# Tuning a minibinder against a Paracoccus Rap1a domain protein

The surface this binder covers is mostly helical: a hydrophobic stretch rich in alanine, methionine and leucine, with charged residues and a histidine-bearing loop around it. It belongs to a Rap1a immunity protein domain-containing protein from Paracoccus.

Target sequence: MKRSLIILALSASPAVANPALETVCRDVAAVVYRGVEDGRSLHSFETGAEWAVGYIPTQPHSEERKMMLSAYMAGYAQGLIGGDSFATAADFFNTCISEGA

Starting binder, with 75 residues and four helices: MDLEEELRSLYPELDESEAVQAIVRQFARLFRARARDDDGEFDIDSPKGRRFKEASEKHPGLQVFYTLLREELAS

A model of the two together, with the target as the first chain:
């Protein structure tokens, strides 16, 4: 075990914040939010997908890239059926936090 | 790699990634919750339903979500 770089995580309860997870879930929610706005307004799907992949540096076909593209697609689909941008994004954020995704 | 090719090769419903599958399940859950909460169930033949179908014909990734929507409406 490497002693010099041990980062102690004291979080043991679901109520305690996980900063790294919060950042990921916030970014997913932001992409979902933009997707919903684009779908509601019938903005270009390709242009929005391009924005999404540029939002966070990711490698093509990586798990993170696929997650962000899928989040954008899901948001866009919710917008097409009239979903609310904030409510949809908040719901994705909360689920992401609770499931660790 | 070309983003267009990436989009054509991404099938969220079939992807092995748990993160992708979680997003697909979340989409389905949100739609079912909206349908349960209303007197105005989403009408697949409405102008919005037709727009969704048209978008899904242009973009394979959206076709998966359109299929999920139709399955939820049928259940």
């Amino acid at each position: 075990m490497k002693r010099s770089l041990i980062i102690l995580a004291l979080s043991a309860s679901p109520a305690v914040a996980n900063p790294a997870l919060e950042t990921v879930c916030r970014d997913v929610a932001a992409v979902v939010y933009r997707g919903v706005e684009d779908g509601r307004s019938l903005h270009s799907f390709e242009t929005g997908a391009e924005w999404a992949v540029g939002y966070i540096p990711t490698q093509p076909h990586s798990e993170e890239r696929k997650m962000m593209l899928s989040a954008y697609m899901a948001g866009y689909a919710q917008g097409l059926i009239g979903g609310d941008s904030f409510a949809t994004a908040a719901d994705f954020f909360n689920t992401c936090i609770s499931e660790g995704a | 790699m070309d983003l267009e090719e990436e989009l054509r090769s991404l099938y969220p419903e079939l992807d092995e990634s748990e993160a992708v599958q979680a997003i697909v399940r979340q989409f389905a859950r949100l739609f079912r919750a909206r349908a349960r909460d209303d007197d105005g169930e989403f009408d697949i033949d409405s102008p919005k339903g037709r727009r969704f179908k048209e978008a899904s014909e242009k973009h394979p990734g959206l076709q998966v979500f359109y299929t999920l929507l139709r399955e939820e409406l049928a259940s």

All structures and outcomes here come from computation, not from experiments. Each variant is made from the best design so far, the working design, and compared with it. Mutations are always in the binder.

## Glutamate 4 to arginine

Q: Glu4, in helix 1, has no steady contact with the target. Is binding impaired by arginine here?

A: Not at all; it's predicted to be enhanced. Arg4 forms a salt bridge with target Glu50, so the gain probably comes from offering an acidic neighbor the opposite charge. This becomes the working design.

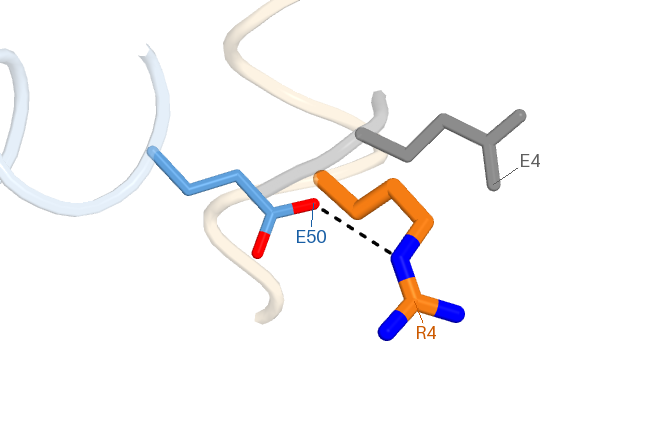
Glutamate 4 to arginine near target Glu50, with the old binder overlaid on the new pose, the old side chain gray, the new one orange and the target residue blue. Only one of the repeated predictions is pictured each time, with dashes for its possible hydrogen bonds; the text follows the consensus of the predictions, so the two can differ.

## Alanine 19 to leucine

Q: Ala19, in helix 2, rests against target Met67. Would leucine hurt how the binder sticks?

A: Yes, it's predicted to hurt badly. Leu19 still touches Met67, and the contacts don't explain the drop.

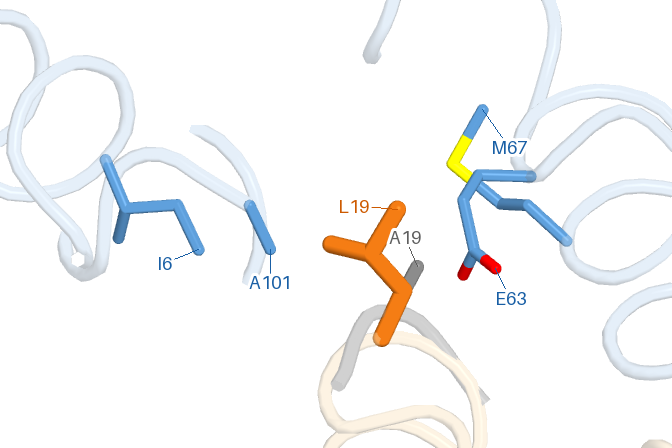
Alanine 19 to leucine, with target Glu63 and Met67.

## Histidine 59 to tyrosine

Q: His59, in a loop, touches target Phe45 and hydrogen-bonds to target Glu46. Does the tyrosine variant lose affinity?

A: No, predicted affinity is about the same. Tyr59 touches both residues without the hydrogen bond, suggesting that bond is dispensable. The working design keeps histidine.

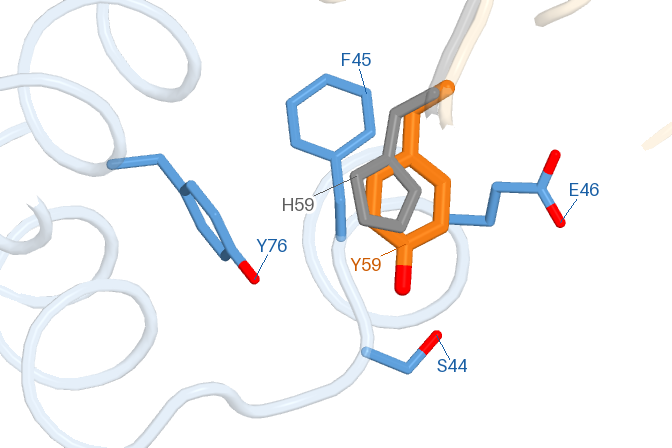
Histidine 59 to tyrosine, with target Phe45, Glu46 and Tyr76.

## Alanine 19 to tyrosine

Q: Is binding impaired when tyrosine replaces Ala19, beside target Met67?

A: Yes, modelled binding is impaired. Tyr19 reaches target Glu63 as well as Met67, so an added contact need not mean a better design.

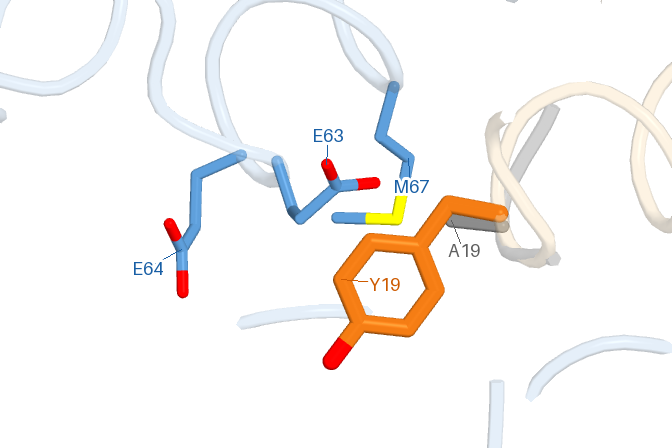
Alanine 19 to tyrosine, with target Glu63, Glu64 and Met67.

## Glutamate 13 to aspartate

Q: Glu13, in helix 1, hydrogen-bonds to target His61 and forms a salt bridge with target Lys66. Would aspartate hurt binding?

A: Yes, it's expected to hurt. Asp13 keeps the hydrogen bond and touches Lys66, but the salt bridge goes. The shorter side chain likely cannot place its charge as well.

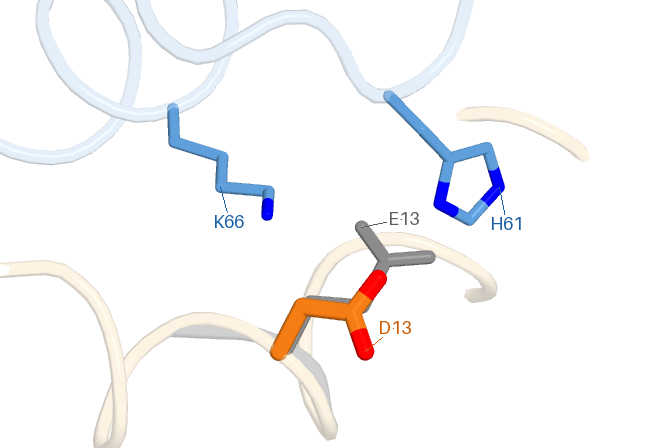
Glutamate 13 to aspartate, with target His61 and Lys66.

## Leucine 30 to glutamine, phenylalanine 52 to glycine, histidine 59 to methionine

Q: Leu30 (helix 2) touches target Gln78 and Phe92, Phe52 (helix 3) target Ala77, and His59 target Phe45 and Glu46. Does this variant lose affinity?

A: Yes, much predicted affinity is lost. Gln30 meets target Asp91 and Phe92, Gly52 only grazes target Leu80, and Met59 trades Glu46 for target Tyr76. Lost hydrophobic bulk is a plausible cause, though no mutation can be singled out.

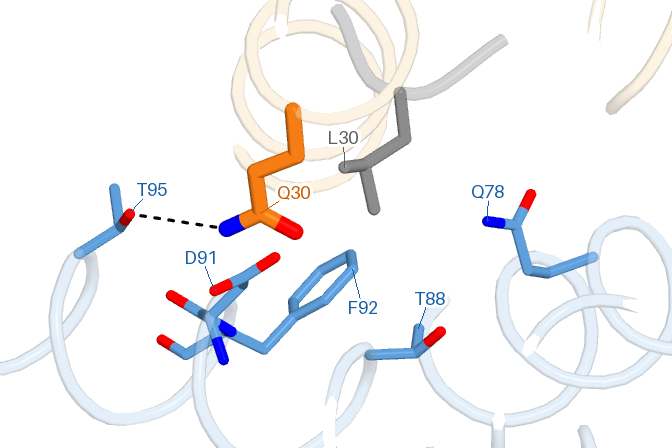
Leucine 30 to glutamine, with target Gln78, Asp91 and Phe92.

## Alanine 55 to tryptophan

Q: Ala55, in helix 3, sits against target Leu80. Is binding impaired by tryptophan?

A: Yes, severely, in the prediction. Trp55 touches target Leu42 and Leu80, while binder Leu62 loses target Tyr76. The large ring may disturb the neighboring packing.

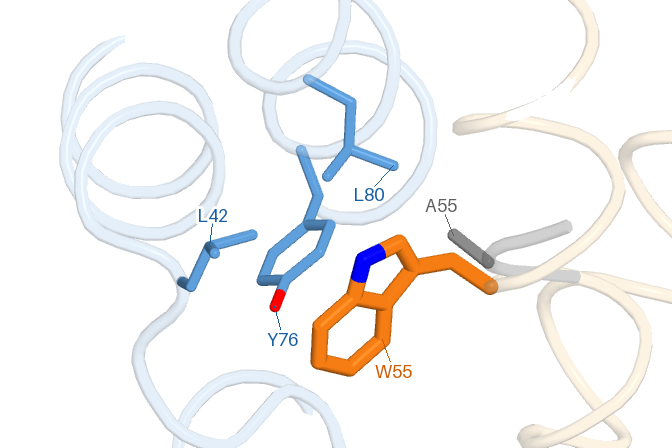
Alanine 55 to tryptophan, with target Leu42, Tyr76 and Leu80.

## Leucine 14 to proline

Q: Leu14, in helix 1, nestles among target Lys66, Leu69 and Met73. Would proline hurt binding?

A: Yes, it's predicted to hurt. Pro14 has no lasting contact, and other helix 1 contacts shift, with binder Arg4 losing its salt bridge. Proline probably both removes packing and distorts the helix.

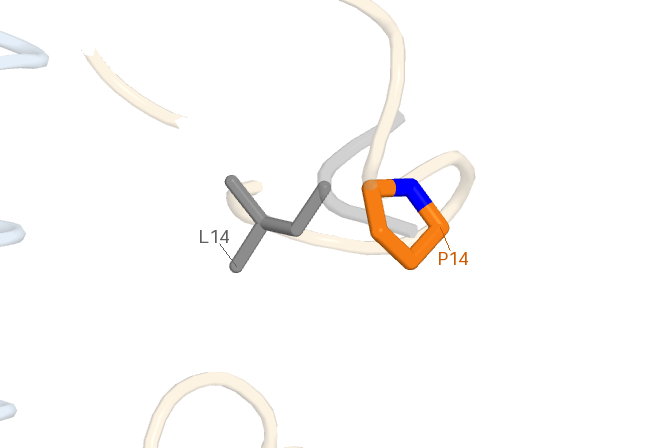
Leucine 14 to proline, with the old binder overlaid on the new pose.

## Leucine 3 to glutamate, glycine 61 to leucine, leucine 62 to asparagine

Q: Leu3 (helix 1) and Gly61 (helix 4) only brush the target, while Leu62 (helix 4) lies against its Phe45, Met73 and Tyr76. Does this variant lose affinity?

A: Yes, predicted affinity falls sharply. The binder can't be placed reliably, so its new contacts are unknown. A polar asparagine facing a hydrophobic patch is one suspect among the three mutations.

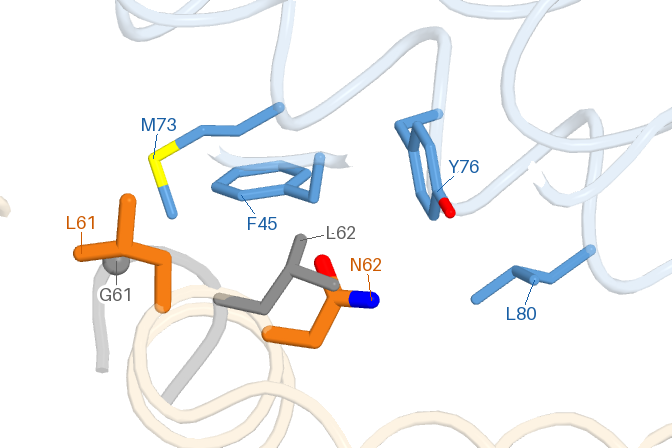
Leucine 62 to asparagine and glycine 61 to leucine, with target Phe45, Met73 and Tyr76.

## Leucine 62 to phenylalanine

Q: Is binding impaired when phenylalanine takes Leu62's place against target Phe45, Met73 and Tyr76?

A: Yes, computed binding is impaired. Phe62 keeps those partners and adds target Ala77, but helix 1 contacts rearrange. The bigger ring may change how the whole binder sits.

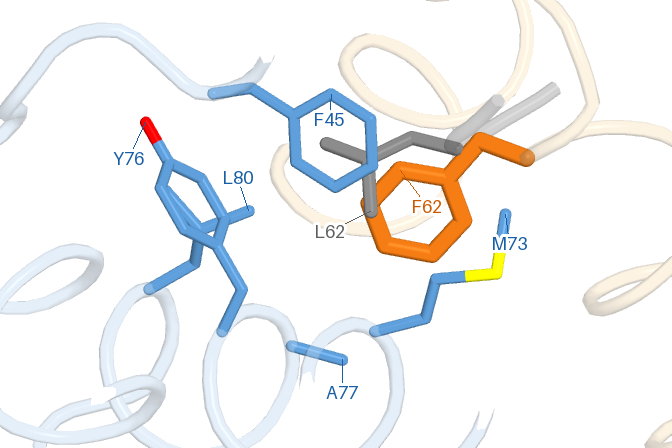
Leucine 62 to phenylalanine, with target Phe45, Met73, Tyr76 and Ala77.

## Serine 9 to glutamate, alanine 22 to phenylalanine, phenylalanine 27 to tyrosine

Q: Ser9 (helix 1) hydrogen-bonds to target His61. In helix 2, Ala22 has no regular partner and Phe27 covers target Ala74, Ala77 and Gln78. Would these mutations hurt binding?

A: No, they're predicted to help, actually. Glu9 keeps the His61 bond, and Phe22 reaches target Cys96 and Glu99. Tyr27 retains the old ring's contacts, adds target Phe92 and hydrogen-bonds to Gln78. Wider packing and the new bond may both contribute, but the credit can't be divided. All three enter the working design.

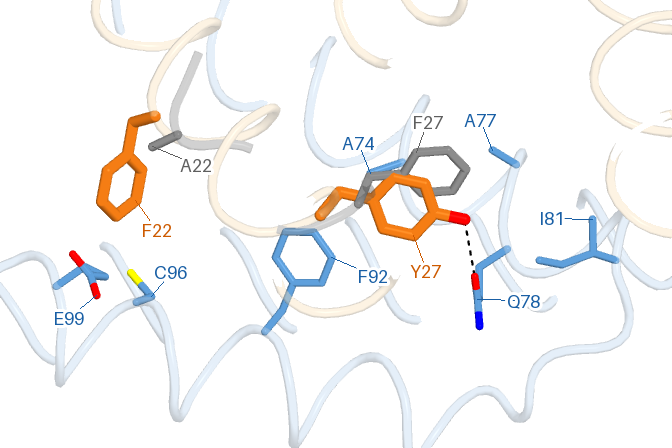
Phenylalanine 27 to tyrosine and alanine 22 to phenylalanine, with target Gln78, Phe92, Cys96 and Glu99.

## Tyrosine 27 to arginine

Q: Tyr27 spans target Ala74, Ala77, Gln78 and Phe92. Does the arginine variant lose affinity?

A: Yes, the predicted loss is large. Arg27 keeps only Phe92, and the hydrogen bond disappears. A flexible, charged chain seems a poor substitute for a ring lying over alanines.

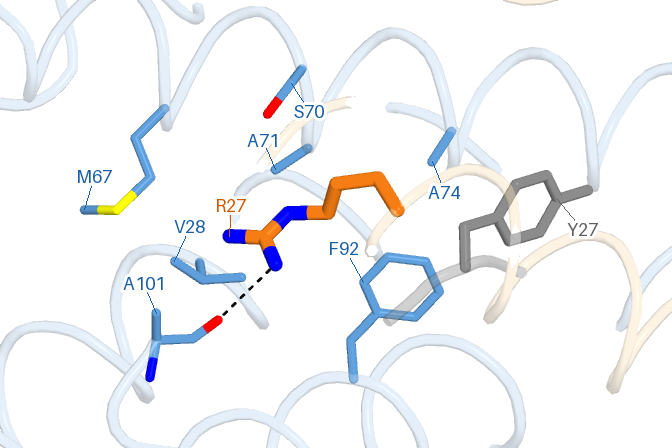
Tyrosine 27 to arginine, with target Ala71, Ala74 and Phe92.

## Phenylalanine 65 to isoleucine

Q: Phe65, in helix 4, presses on target Met73 and Ala74. Is binding impaired by isoleucine?

A: Yes, it's predicted to be impaired. Ile65 touches only Met73, suggesting that reach matters here as well as hydrophobicity.

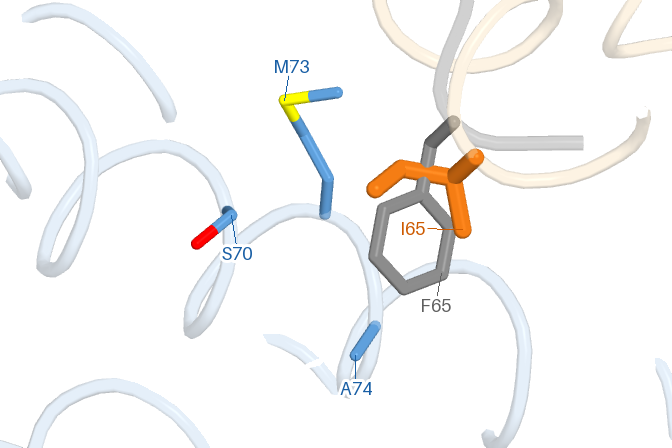
Phenylalanine 65 to isoleucine, with target Ser70, Met73 and Ala74.

## Leucine 7 to aspartate, arginine 51 to leucine, histidine 59 to phenylalanine

Q: Leu7 (helix 1) touches target Ala49 and Leu69, Arg51 (helix 3) skims target Leu80 and Ile81, and His59 meets target Phe45 and Glu46. Would these mutations hurt binding?

A: Yes, they're expected to hurt greatly. Neither Asp7 nor Leu51 holds a contact, Phe59 keeps only Phe45, and binder Arg4 loses its salt bridge. Putting a charge at hydrophobic position 7 is a likely contributor, though it isn't tested alone.

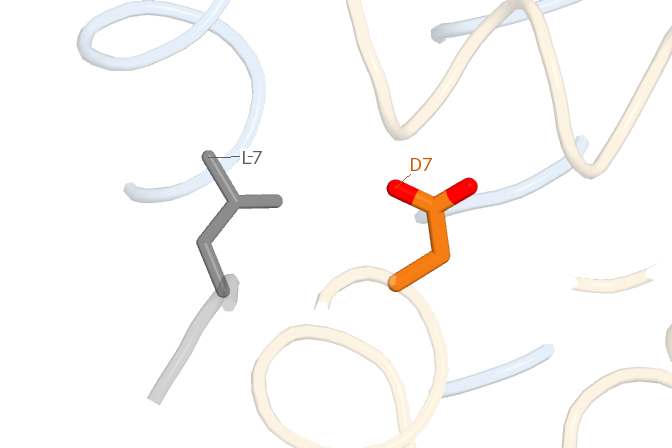
Leucine 7 to aspartate, with the old binder overlaid on the new pose.

## Glutamate 18 to proline

Q: Glu18, at the start of helix 2, makes glancing contact with target Glu63. Does the proline variant lose affinity?

A: No, it gains a great deal of predicted affinity. Pro18 still only grazes Glu63, but contacts along the helix shift. Binder Phe22 gains target Thr95, binder Ile23 gains target Phe92, and binder Gln26 hydrogen-bonds to target Glu99, while some other contacts drop away.

Proline often suits a helix's first turn, so it may steady helix 2. Removing a negative charge near Glu63 could also help. This becomes the working design.

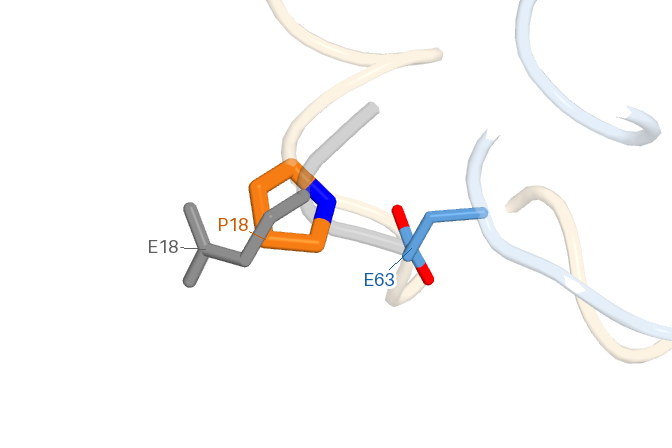
Glutamate 18 to proline, with target Glu63.

## Phenylalanine 52 to tyrosine

Q: Phe52 leans on target Ala77. Is binding impaired by tyrosine's added hydroxyl?

A: Yes, modelled binding is heavily impaired. Tyr52 still touches Ala77, but binder Tyr27 and Arg34 lose hydrogen bonds to the target backbone at Gln78 and Gly82. Making room for the hydroxyl may displace them.

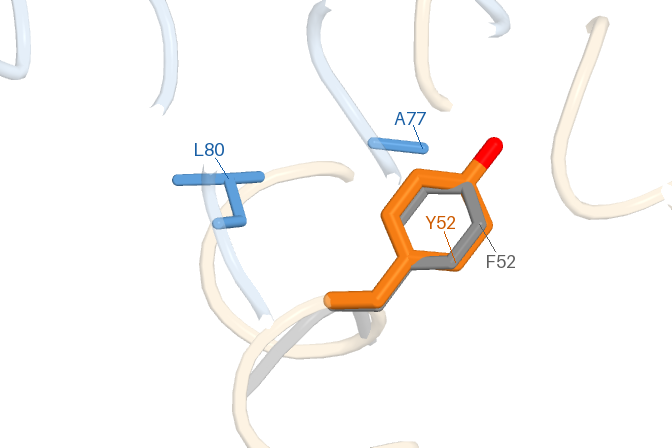
Phenylalanine 52 to tyrosine, with target Ala77 and Leu80.

## Glutamate 6 to asparagine, valine 20 to alanine, phenylalanine 65 to leucine

Q: Glu6 (helix 1) contacts target Pro60 and His61 and pairs with target Arg65. Val20 (helix 2) touches target Lys66 and Ser70, and Phe65 target Met73 and Ala74. Would these mutations hurt binding?

A: Yes, they're predicted to hurt a lot. Asn6 hydrogen-bonds to Arg65 without a salt bridge, Ala20 hardly reaches its partners, and Leu65 loses Ala74. These losses may add up.

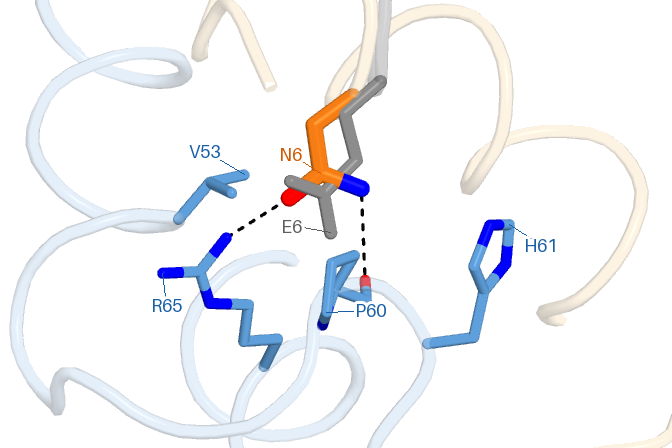
Glutamate 6 to asparagine, with target Val53, Pro60, His61 and Arg65.

## Alanine 19 to leucine, isoleucine 23 to valine, glutamine 26 to phenylalanine

Q: Along helix 2, Ala19 meets target Glu63 and Met67; Ile23 target Met67, Ser70, Ala71 and Phe92; and Gln26 target Phe92, Thr95 and Glu99. Does this variant lose affinity?

A: No, predicted affinity is roughly preserved. Leu19 touches the same partners, Val23 loses Ala71 and Phe92, and Phe26 trades the Glu99 hydrogen bond for contact with target Asp91. Leu19 is costly alone in an earlier design, so its effect apparently depends on context. The working design stays unchanged.

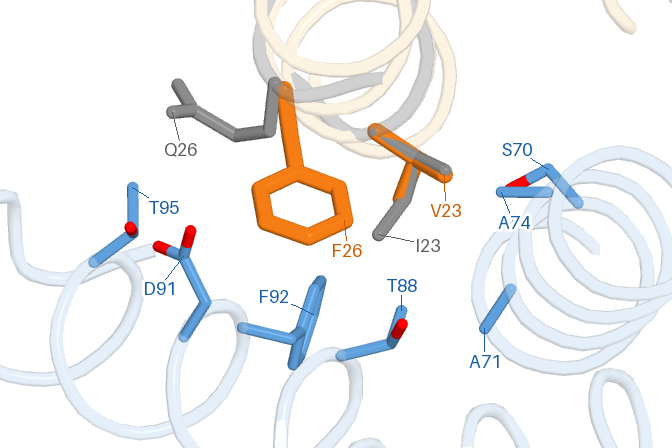
Isoleucine 23 to valine and glutamine 26 to phenylalanine, with target Ser70, Asp91, Phe92 and Thr95.

## The resulting design

The best design carries glutamate 4 to arginine, serine 9 to glutamate, glutamate 18 to proline, alanine 22 to phenylalanine and phenylalanine 27 to tyrosine. It is predicted to bind far better than the starting design, with a confidently modelled interface.

Final sequence: MDLREELRELYPELDESPAVQFIVRQYARLFRARARDDDGEFDIDSPKGRRFKEASEKHPGLQVFYTLLREELAS

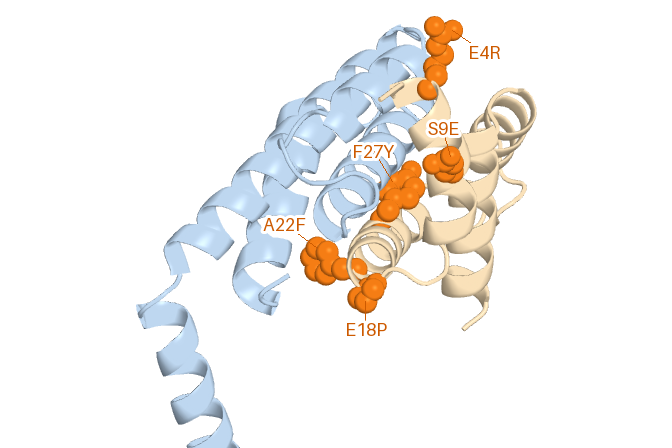
The final complex, with the target pale blue, the binder pale orange and the mutated side chains as orange spheres.

## What this target wants from a binder

The predictions favor closely fitted hydrophobic side chains over the target's Phe45 and its stretch from Leu69 to Leu80. On the binder, that means leucine at 14, 62 and probably 7, phenylalanine at 52 and 65, a small residue at 55 and an aromatic ring at 27.

Around that patch, they favor complementary charges with enough reach: binder Arg4 for target Glu50, binder Glu13 for target Lys66 and probably binder Glu6 for target Arg65. They also favor starting helix 2 with Pro18, and the binder's Glu9, Phe22 and Tyr27 as a set. Position 59 accepts histidine or tyrosine.

In the binder, the predictions argue against proline at 14, arginine at 27, shorter side chains at 13 or 65, a hydroxyl on the ring at 52, and extra bulk at 55 or 62. Alanine is the safer choice at 19, where leucine is tolerated only alongside other mutations.